Student: A tryptophan in a loop, with two more tryptophans for company, marks this site on a bacterial HNH nuclease domain-containing protein.

The target sequence is: MTKSAALVALCALARPNAGACSWCASPLPKGRRMWCRDRCATAFWKNHWWSRARRAAKHRDKYACVRCGGGRPLEVNHIVACCGAHGTISCAHHLENLETLCVPCHLHHTASSETS

The starting 84-residue minibinder is: SLAEELARLVGEAFRLSPRKRRRALRFLREDFTPEQVRLAAEYARRVIRREGEEGFAKRIGRADTPEELMIFVYLVAEEAERRQ

In silico complex, binder last:
């Protein structure tokens, strides 16, 4: 089994077609096995590997809470939680499903959702 | 340390340059938990003992970067443990 098949099992957005980039689906250049360029590999792992995704979300959010602009301590929140599967590698870590919150805003967000 | 051992095992199996081994080691130290490194190292030792470096490399496949090799070792090790 190729690593492309294993990557598809982790993410429906992966493109495991033979000879195609696993991120953008473009044809692979000579000498490449999974990604047409290093930026595609970087994009894939920023959206699937938790430590990479968490850092990328903070960088995207300019290391500040997206609700109040406050600083440390910061947490990265999953907008839509997946039951049982916050493992190291998951589609739950897509950057569009992440937001950076300070601890008070994170607690307030959770409390507001439960009370409404 | 287990991270140094894993980087060495993978570096030998995939003939990584010293520079690429250092990148892999830094990645293991910064982006993996100690338990993830232990799981991957135990898997690597077990497969290399049974099937040699070539058998290990076949199971992992090839990657474009040394960081990806570390991720792939972890993924395959995790899959093997899950099927137990």
């Amino acid at each position: 089994m190729t690593k492309s098949a294993a990557l598809v099992a982790l993410c429906a957005l992966a493109r495991p077609n033979a000879g195609a980039c696993s991120w953008c689906a473009s044809p692979l250049p000579k000498g490449r096995r999974m990604w047409c360029r290093d930026r595609c590999a970087t994009a894939f792992w920023k959206n699937h590997w938790w430590s990479r995704a968490r850092r990328a979300a903070k960088h995207r959010d300019k290391y500040a809470c997206v609700r109040c602009g406050g600083g440390r301590p910061l947490e990265v929140n999953h907008i839509v939680a997946c039951c049982g599967a916050h493992g190291t590698i998951s589609c739950a870590h897509h950057l569009e499903n992440l937001e950076t919150l300070c601890v008070p805003c994170h607690l307030h967000h959770t409390a507001s959702s439960e009370t409404s | 340390s287990l991270a140094e051992e894993l980087a060495r095992l993978v570096g030998e199996a995939f003939r990584l340059s010293p520079r690429k081994r250092r990148r892999a080691l830094r990645f293991l130290r910064e982006d993996f938990t100690p338990e993830q490194v232990r799981l991957a190292a135990e898997y690597a030792r077990r497969v290399i003992r049974r099937e040699g470096e070539e058998g290990f490399a076949k199971r992992i496949g090839r990657a474009d970067t040394p960081e990806e090799l570390m991720i792939f070792v972890y993924l395959v090790a995790e899959e093997a443990e899950r099927r137990q």

Tutor: All structures and binding effects here are computed, and none is measured. Every mutation is in the binder, and each variant is compared with the reference, the best design so far.

Student: Binder Asp31 pairs with target Arg52 and Arg55 and hydrogen-bonds to Ser51. Gly61 makes a backbone hydrogen bond with target Lys3, and Asp64 contacts target Arg32, Arg33 and Trp35. Are D31E, G61E and D64S together expected to increase affinity?

Tutor: No; a decrease is expected, with no reliable pose. Glutamate may be too long at 31, or serine may miss the salt bridge to target Arg32, but the effects are inseparable.

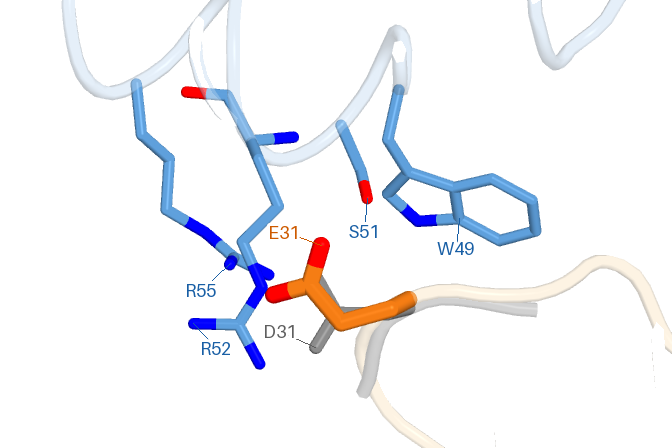
D31E overlaid on the reference pose near target Trp49, Ser51, Arg52 and Arg55, with the old side chain gray, the new one orange and target residues blue. Here and below, any dashes link polar atoms that lie close in one sampled model; the text goes by what most predictions agree on, which may be fewer bonds.

Student: Binder Phe32, in a loop, rests on target Trp49, while Phe72 in helix 5 has no steady partner. How would F32Y with F72W change the interaction?

Tutor: It would strengthen it, by prediction, making this the reference. Tyr32 keeps the contact, Trp72 reaches target Lys3, Leu7 and Met34, and binder Asp31 gains a backbone hydrogen bond with target Trp49. The larger ring plausibly fills empty space, though either mutation could contribute.

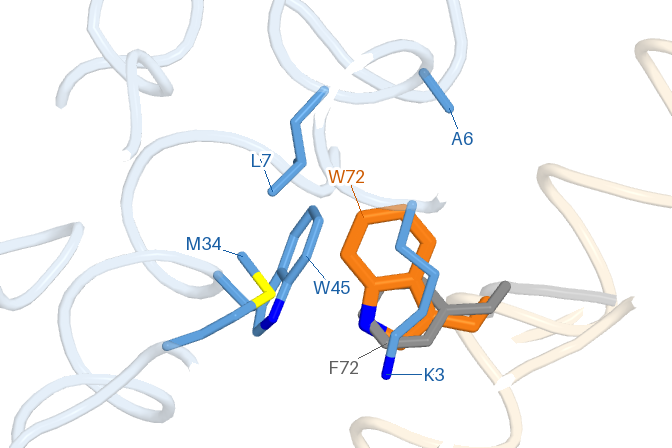
F72W with target Lys3, Ala6, Leu7, Met34 and Trp45.

Student: Binder Phe27 lies against target Trp49 and Arg52, Gln36 hydrogen-bonds to target Thr88, and Glu79 touches target Met1. Is binding diminished in the F27Y, Q36L, E79F variant?

Tutor: Yes, greatly diminished in the model, which finds no dependable placement. Leucine cannot make the glutamine's hydrogen bond, which may be part of the cause.

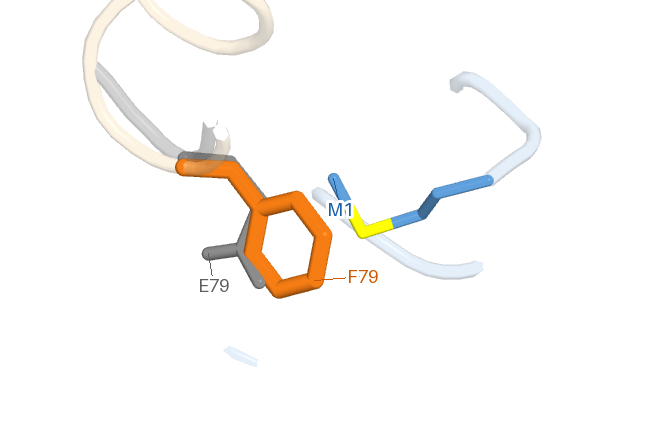
E79F overlaid on the reference pose beside target Met1.

Student: Binder Asp31 meets the target's arginine pair, and Glu68 hydrogen-bonds to target Trp35. Describe the predicted consequence of D31M with E68K.

Tutor: Decline. It is steep, and the pose becomes uncertain. Trading two acids for a neutral and a positive side chain probably suits this arginine-rich surface poorly.

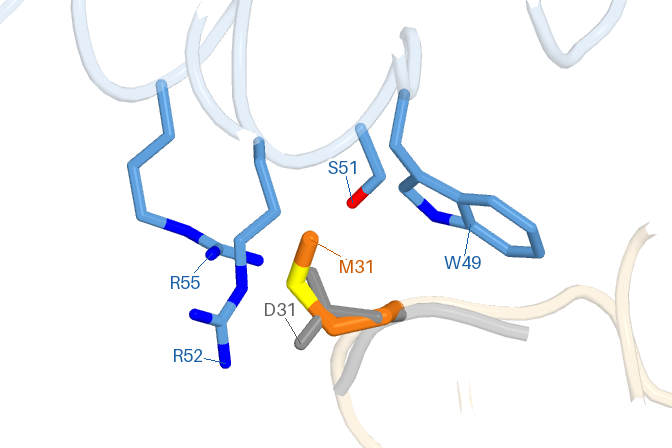
D31M overlaid on the reference pose near target Trp49, Ser51, Arg52 and Arg55.

Student: In helix 5, binder Leu75 touches target Leu10 and Ile89, and Glu78 has no lasting contact. Claim: the L75W, E78Q variant binds better than the reference. Agree or disagree?

Tutor: Agree, it is predicted to bind better and becomes the reference. Trp75 additionally reaches target Ala6, Leu7 and Trp45, while Gln78 stays unengaged. Broader hydrophobic packing is the likely, though not isolated, explanation.

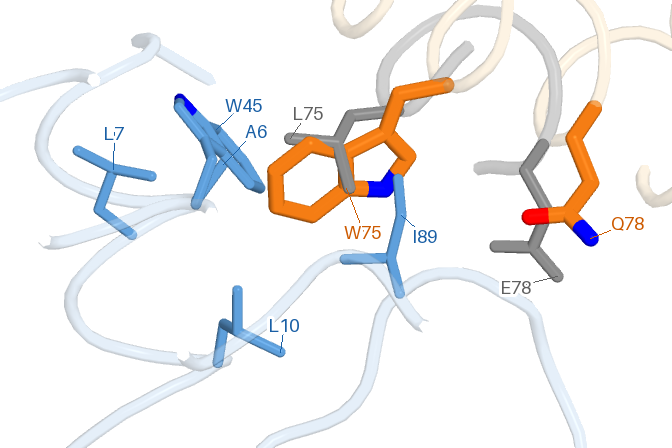
L75W and E78Q with target Ala6, Leu7, Leu10, Trp45 and Ile89.

Student: Binder Arg62 has a backbone hydrogen bond with target Lys3, Glu67 grazes target Arg52, and Ile71 sits against target Trp45 and Trp49. Does binding survive R62P, E67Q and I71K intact?

Tutor: No, predicted binding weakens sharply, and no convincing complex emerges. Lysine may put charge into a hydrophobic spot, and proline could distort the loop.

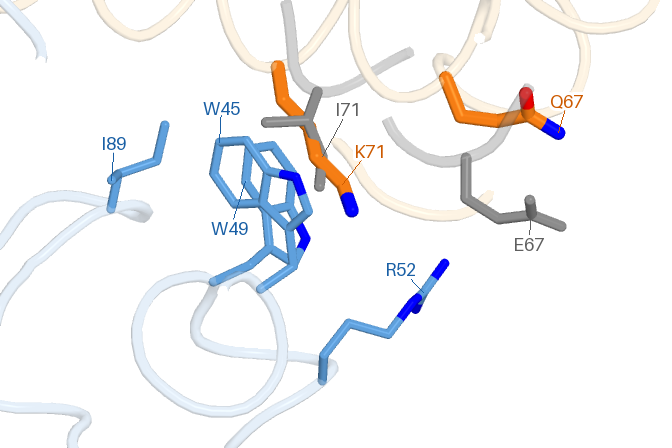
I71K and E67Q with target Trp45, Trp49, Arg52 and Ile89.

Student: Binder Arg62 still has that backbone bond, and Tyr74 leans on target Trp49. Are R62E and Y74M expected to increase affinity?

Tutor: No; a large decrease is expected, without a trustworthy pose. An acid near target Arg33 looks attractive, but methionine may replace the tyrosine ring poorly. Neither is tested alone.

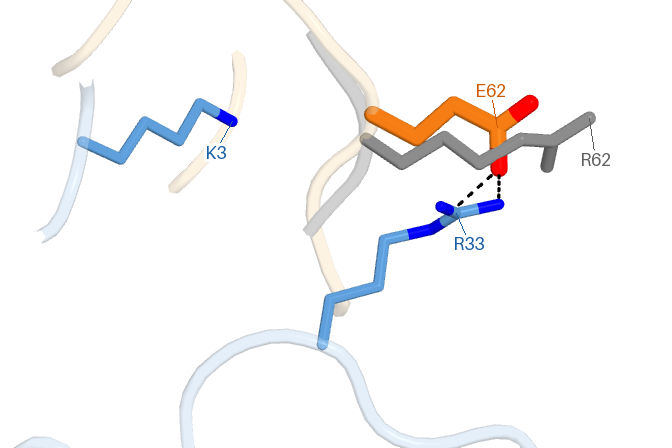
R62E with target Lys3 and Arg33.

Student: How would D31Q with Q36V change the interaction, given binder Asp31's salt bridges and Gln36's hydrogen bond to target Thr88?

Tutor: It would weaken it greatly, according to the model, leaving the docking unresolved. Glutamine lacks the charge and valine the polar tip, so both interactions are probably forfeited.

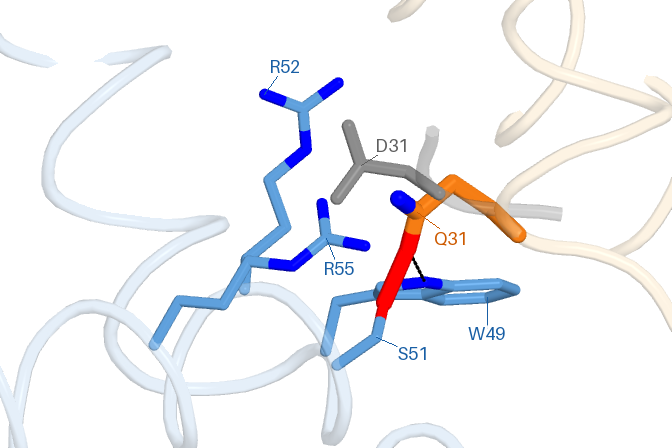
D31Q with target Trp49, Ser51, Arg52 and Arg55.

Student: Now D31Q comes with I60Q, where binder Ile60 of helix 4 makes a backbone hydrogen bond with target Lys3. Is binding diminished?

Tutor: Yes, predicted binding is much diminished, again with no settled pose. A backbone bond need not depend on the side chain, so suspicion falls on the recurring D31Q, though I60Q could disturb the fold.

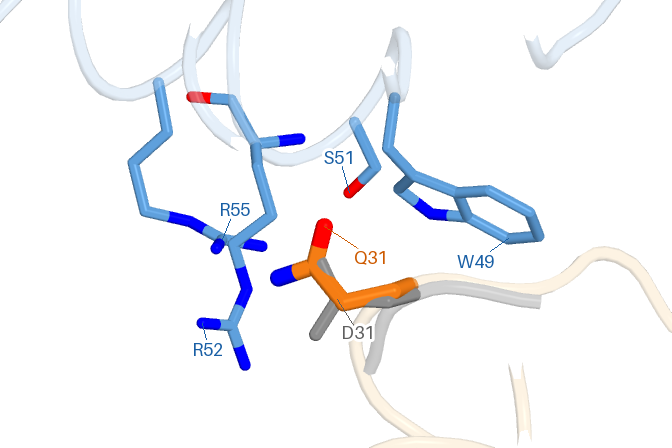
D31Q overlaid on the reference pose near target Trp49, Ser51, Arg52 and Arg55.

Student: Binder Trp72 and Trp75 share target Ala6, Leu7 and Trp45 among their contacts, while Arg82 has no steady partner. Describe the predicted consequence of W72Y, W75L and R82A.

Tutor: Improvement. It is large, and this becomes the reference. Tyr72 lies along target Thr2, Lys3 and Ser4, hydrogen-bonding to the serine. Leu75 keeps only target Ile89, and Ala82 is unengaged. Binder Arg23 gains a salt bridge to target Asp38, Asp64 loses its bridge to target Arg32, and the backbone bond with target Lys3 passes from binder Arg62 to Arg59. A precise polar fit may outweigh bulk here, though the credit cannot be divided.

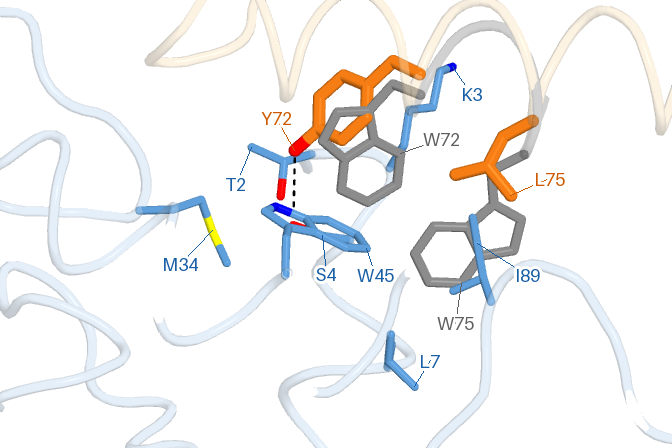
W72Y and W75L with target Thr2, Lys3, Ser4, Leu7, Met34, Trp45 and Ile89.

Student: Binder Asp31 holds the target arginines, Ile71 contacts target Trp45 and Trp49, and Tyr72 bonds to target Ser4. Claim: the D31I, I71Y, Y72N variant binds better. Agree or disagree?

Tutor: Disagree; it is predicted to bind far worse, and the pose shifts. Ile31 touches only target Trp49, Tyr71 swings toward target Lys3 and Ser4, and binder Phe27, Glu30 and Gln36 lose contacts. Asn72 still hydrogen-bonds to target Ser4, so that bond apparently cannot offset the other changes.

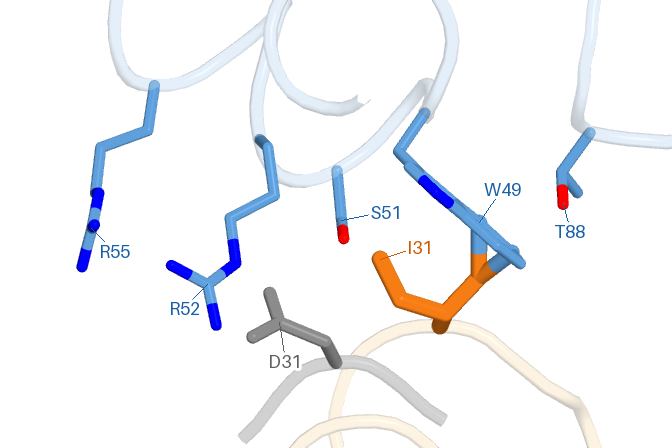
D31I with target Trp49, Ser51, Arg52, Arg55 and Thr88.

Student: Binder Arg62 lies against the like-charged target Arg33, and Tyr72 against target Thr2, Lys3 and Ser4. Does binding survive R62I and Y72F intact?

Tutor: No, it weakens greatly in the prediction. Ile62 still touches target Arg33, but Phe72 merely brushes target Met34 and Trp45. Binder Arg59 loses its bond with target Lys3, although Asp64 regains its salt bridge. The missing hydroxyl is the likelier cause, since it seems to hold the ring in place.

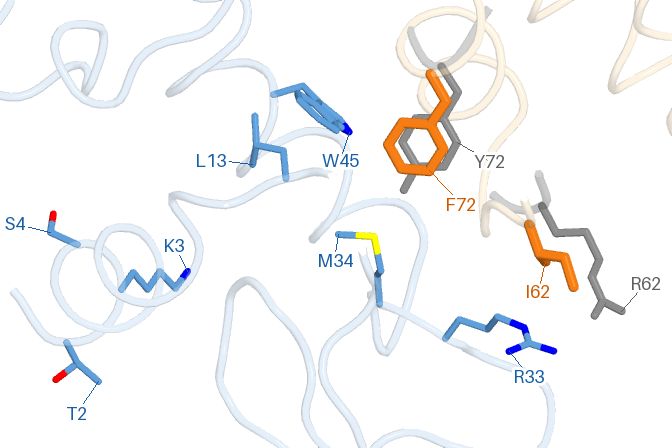
Y72F and R62I with target Thr2, Lys3, Ser4, Leu13, Arg33, Met34 and Trp45.

Student: Binder Lys20 and Arg50 have no steady target contacts, unlike Tyr72 at target Ser4. Are K20D, R50E and Y72S expected to increase affinity?

Tutor: No; a large decrease is expected. The new acids find no partners, Ser72 touches only target Lys3, and binder Arg59 and Glu68 let go of target Lys3 and Trp45, respectively. A hydroxyl probably needs the ring's reach, although the charge reversals may also matter.

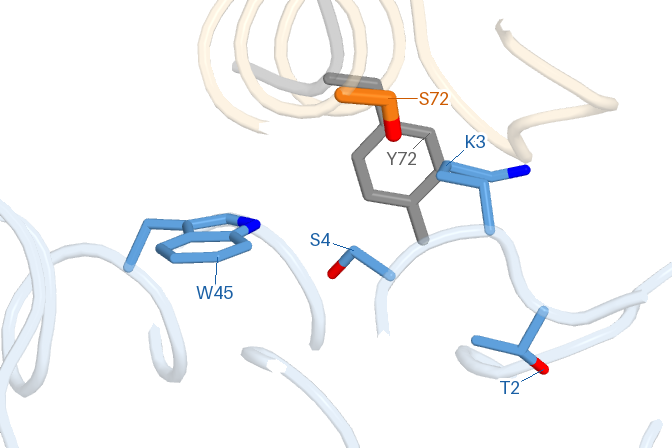
Y72S with target Thr2, Lys3, Ser4 and Trp45.

Student: Binder Ile60 skims target Lys3, Tyr74 rests on target Trp49 and Thr88, and Leu75 on target Ile89. How would I60F, Y74D and L75V change the interaction?

Tutor: They would weaken it severely, by prediction, with no credible pose. Shortening both helix 5 side chains may strip away hydrophobic packing.

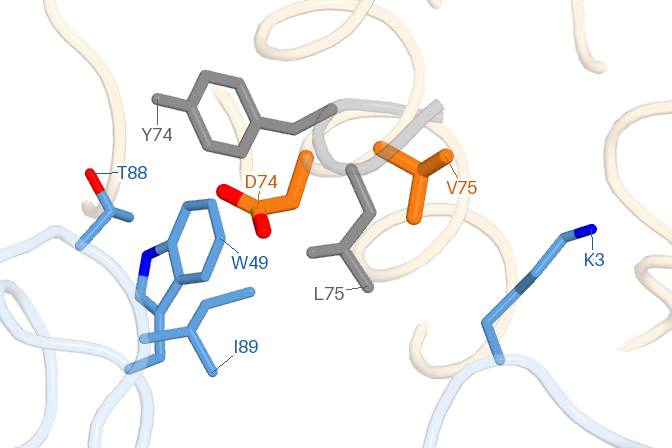
Y74D and L75V overlaid on the reference pose near target Lys3, Trp49, Thr88 and Ile89.

Student: Is binding diminished by K20D with Y74I, which replaces the unengaged binder Lys20 and the ring against target Trp49 and Thr88?

Tutor: Yes, heavily diminished in the model, and the placement is uncertain. An earlier variant with K20D kept a pose, which points toward Y74I. A branched side chain may not reproduce the ring's flat contact.

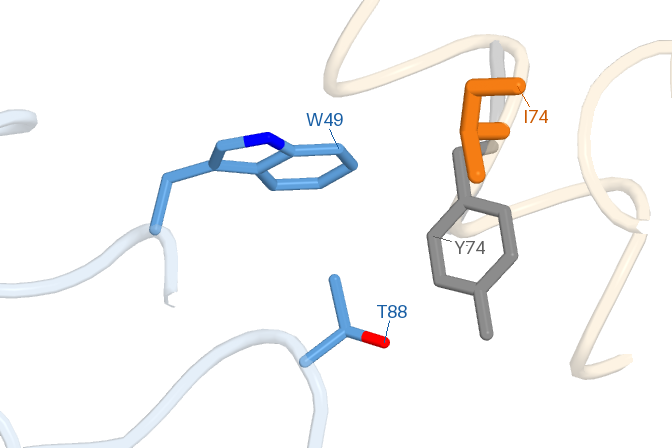
Y74I overlaid on the reference pose near target Trp49 and Thr88.

Student: Binder Asp31 pairs with target Arg52 and Arg55, and loop residue Asp64 hydrogen-bonds to the target backbone at Arg33, Met34 and Trp35. Describe the predicted consequence of D31S with D64P.

Tutor: Decline. It is severe, with no reliable complex. Serine cannot form salt bridges and proline has no carboxylate to offer the backbone, so two anchors probably go together.

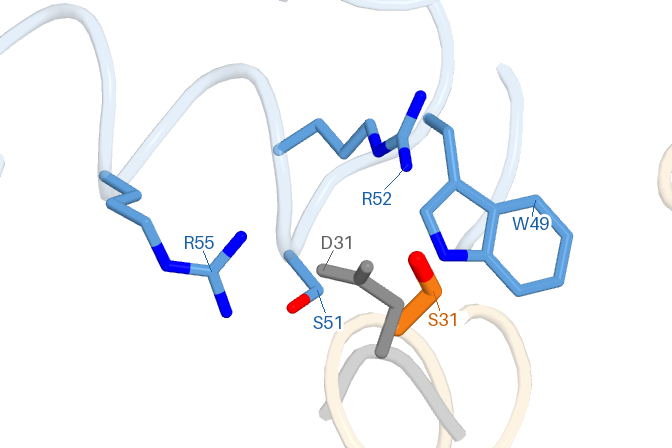
D31S overlaid on the reference pose near target Trp49, Ser51, Arg52 and Arg55.

Student: Binder Tyr32 and Ile71 both touch target Trp49, and Ile71 also meets Trp45. Claim: the Y32E, I71A variant binds better. Agree or disagree?

Tutor: Disagree; it is expected to bind far worse, and no pose is secure. An acid and a lone methyl group likely leave those tryptophans poorly covered.

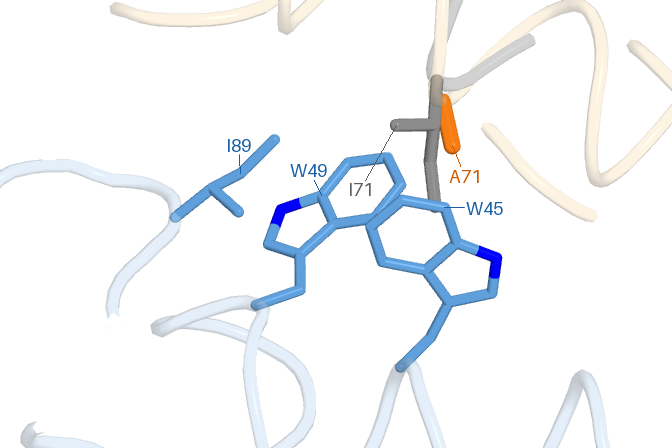
I71A with target Trp45, Trp49 and Ile89.

Student: Binder Glu67 grazes target Arg52, Glu68 hydrogen-bonds to target Trp35 and Trp45, and Tyr74 meets target Trp49 and Thr88. Does binding survive E67R, E68R and Y74W intact?

Tutor: No, predicted binding weakens drastically, leaving the pose in doubt. Arginine cannot accept hydrogen bonds from tryptophan rings as glutamate does, and the added positive charge and larger ring may fit badly too.

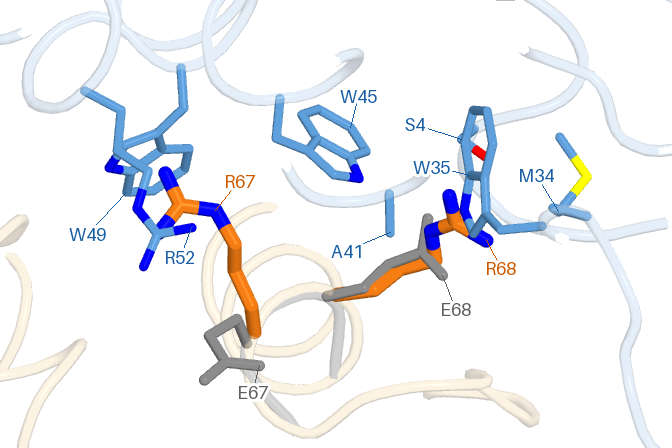
E68R and E67R overlaid on the reference pose near target Ser4, Met34, Trp35, Ala41, Trp45, Trp49 and Arg52.

Student: Which design is best overall?

Tutor: The reference from W72Y, W75L and R82A, which differs from the start by F32Y, F72Y, E78Q and R82A. It is predicted to bind far better than the start, with a confidently modelled interface.

Its sequence is: SLAEELARLVGEAFRLSPRKRRRALRFLREDYTPEQVRLAAEYARRVIRREGEEGFAKRIGRADTPEELMIYVYLVAQEAEARQ

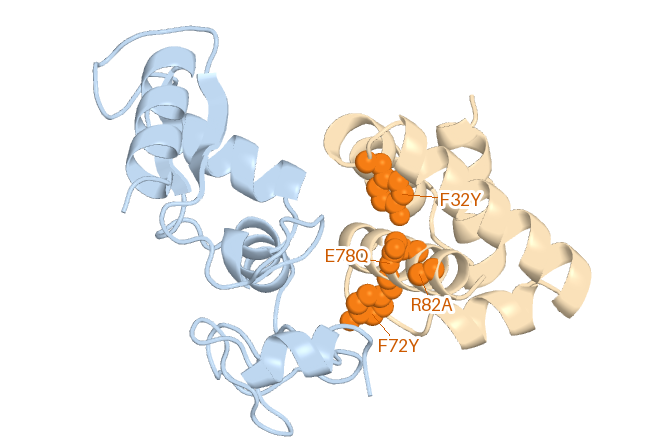
The whole final complex, with the target pale blue, the binder pale orange and side chains that differ from the start as orange spheres.

Student: What does this target want from a binder?

Tutor: The predictions favor acids at three binder positions: Asp31 for target Ser51, Arg52 and Arg55, Asp64 for the target backbone from Arg33 to Trp35, and Glu68 for target Trp35 and Trp45. They favor aromatic or hydrophobic cover on target Trp49 from binder Phe27, Tyr32, Ile71 and Tyr74, with Leu75 against target Ile89. At binder position 72, tyrosine supplies both a ring and a hydroxyl that reaches target Ser4. Binder Arg23 and Gln36 add polar links to target Asp38 and Thr88.

The predictions disfavor replacing those acids, even lengthening Asp31 to glutamate, as well as putting prolines in the binder loop at 62 or 64 and shrinking or charging the side chains around target Trp49. Every variant combines mutations, so each of these preferences remains an inference.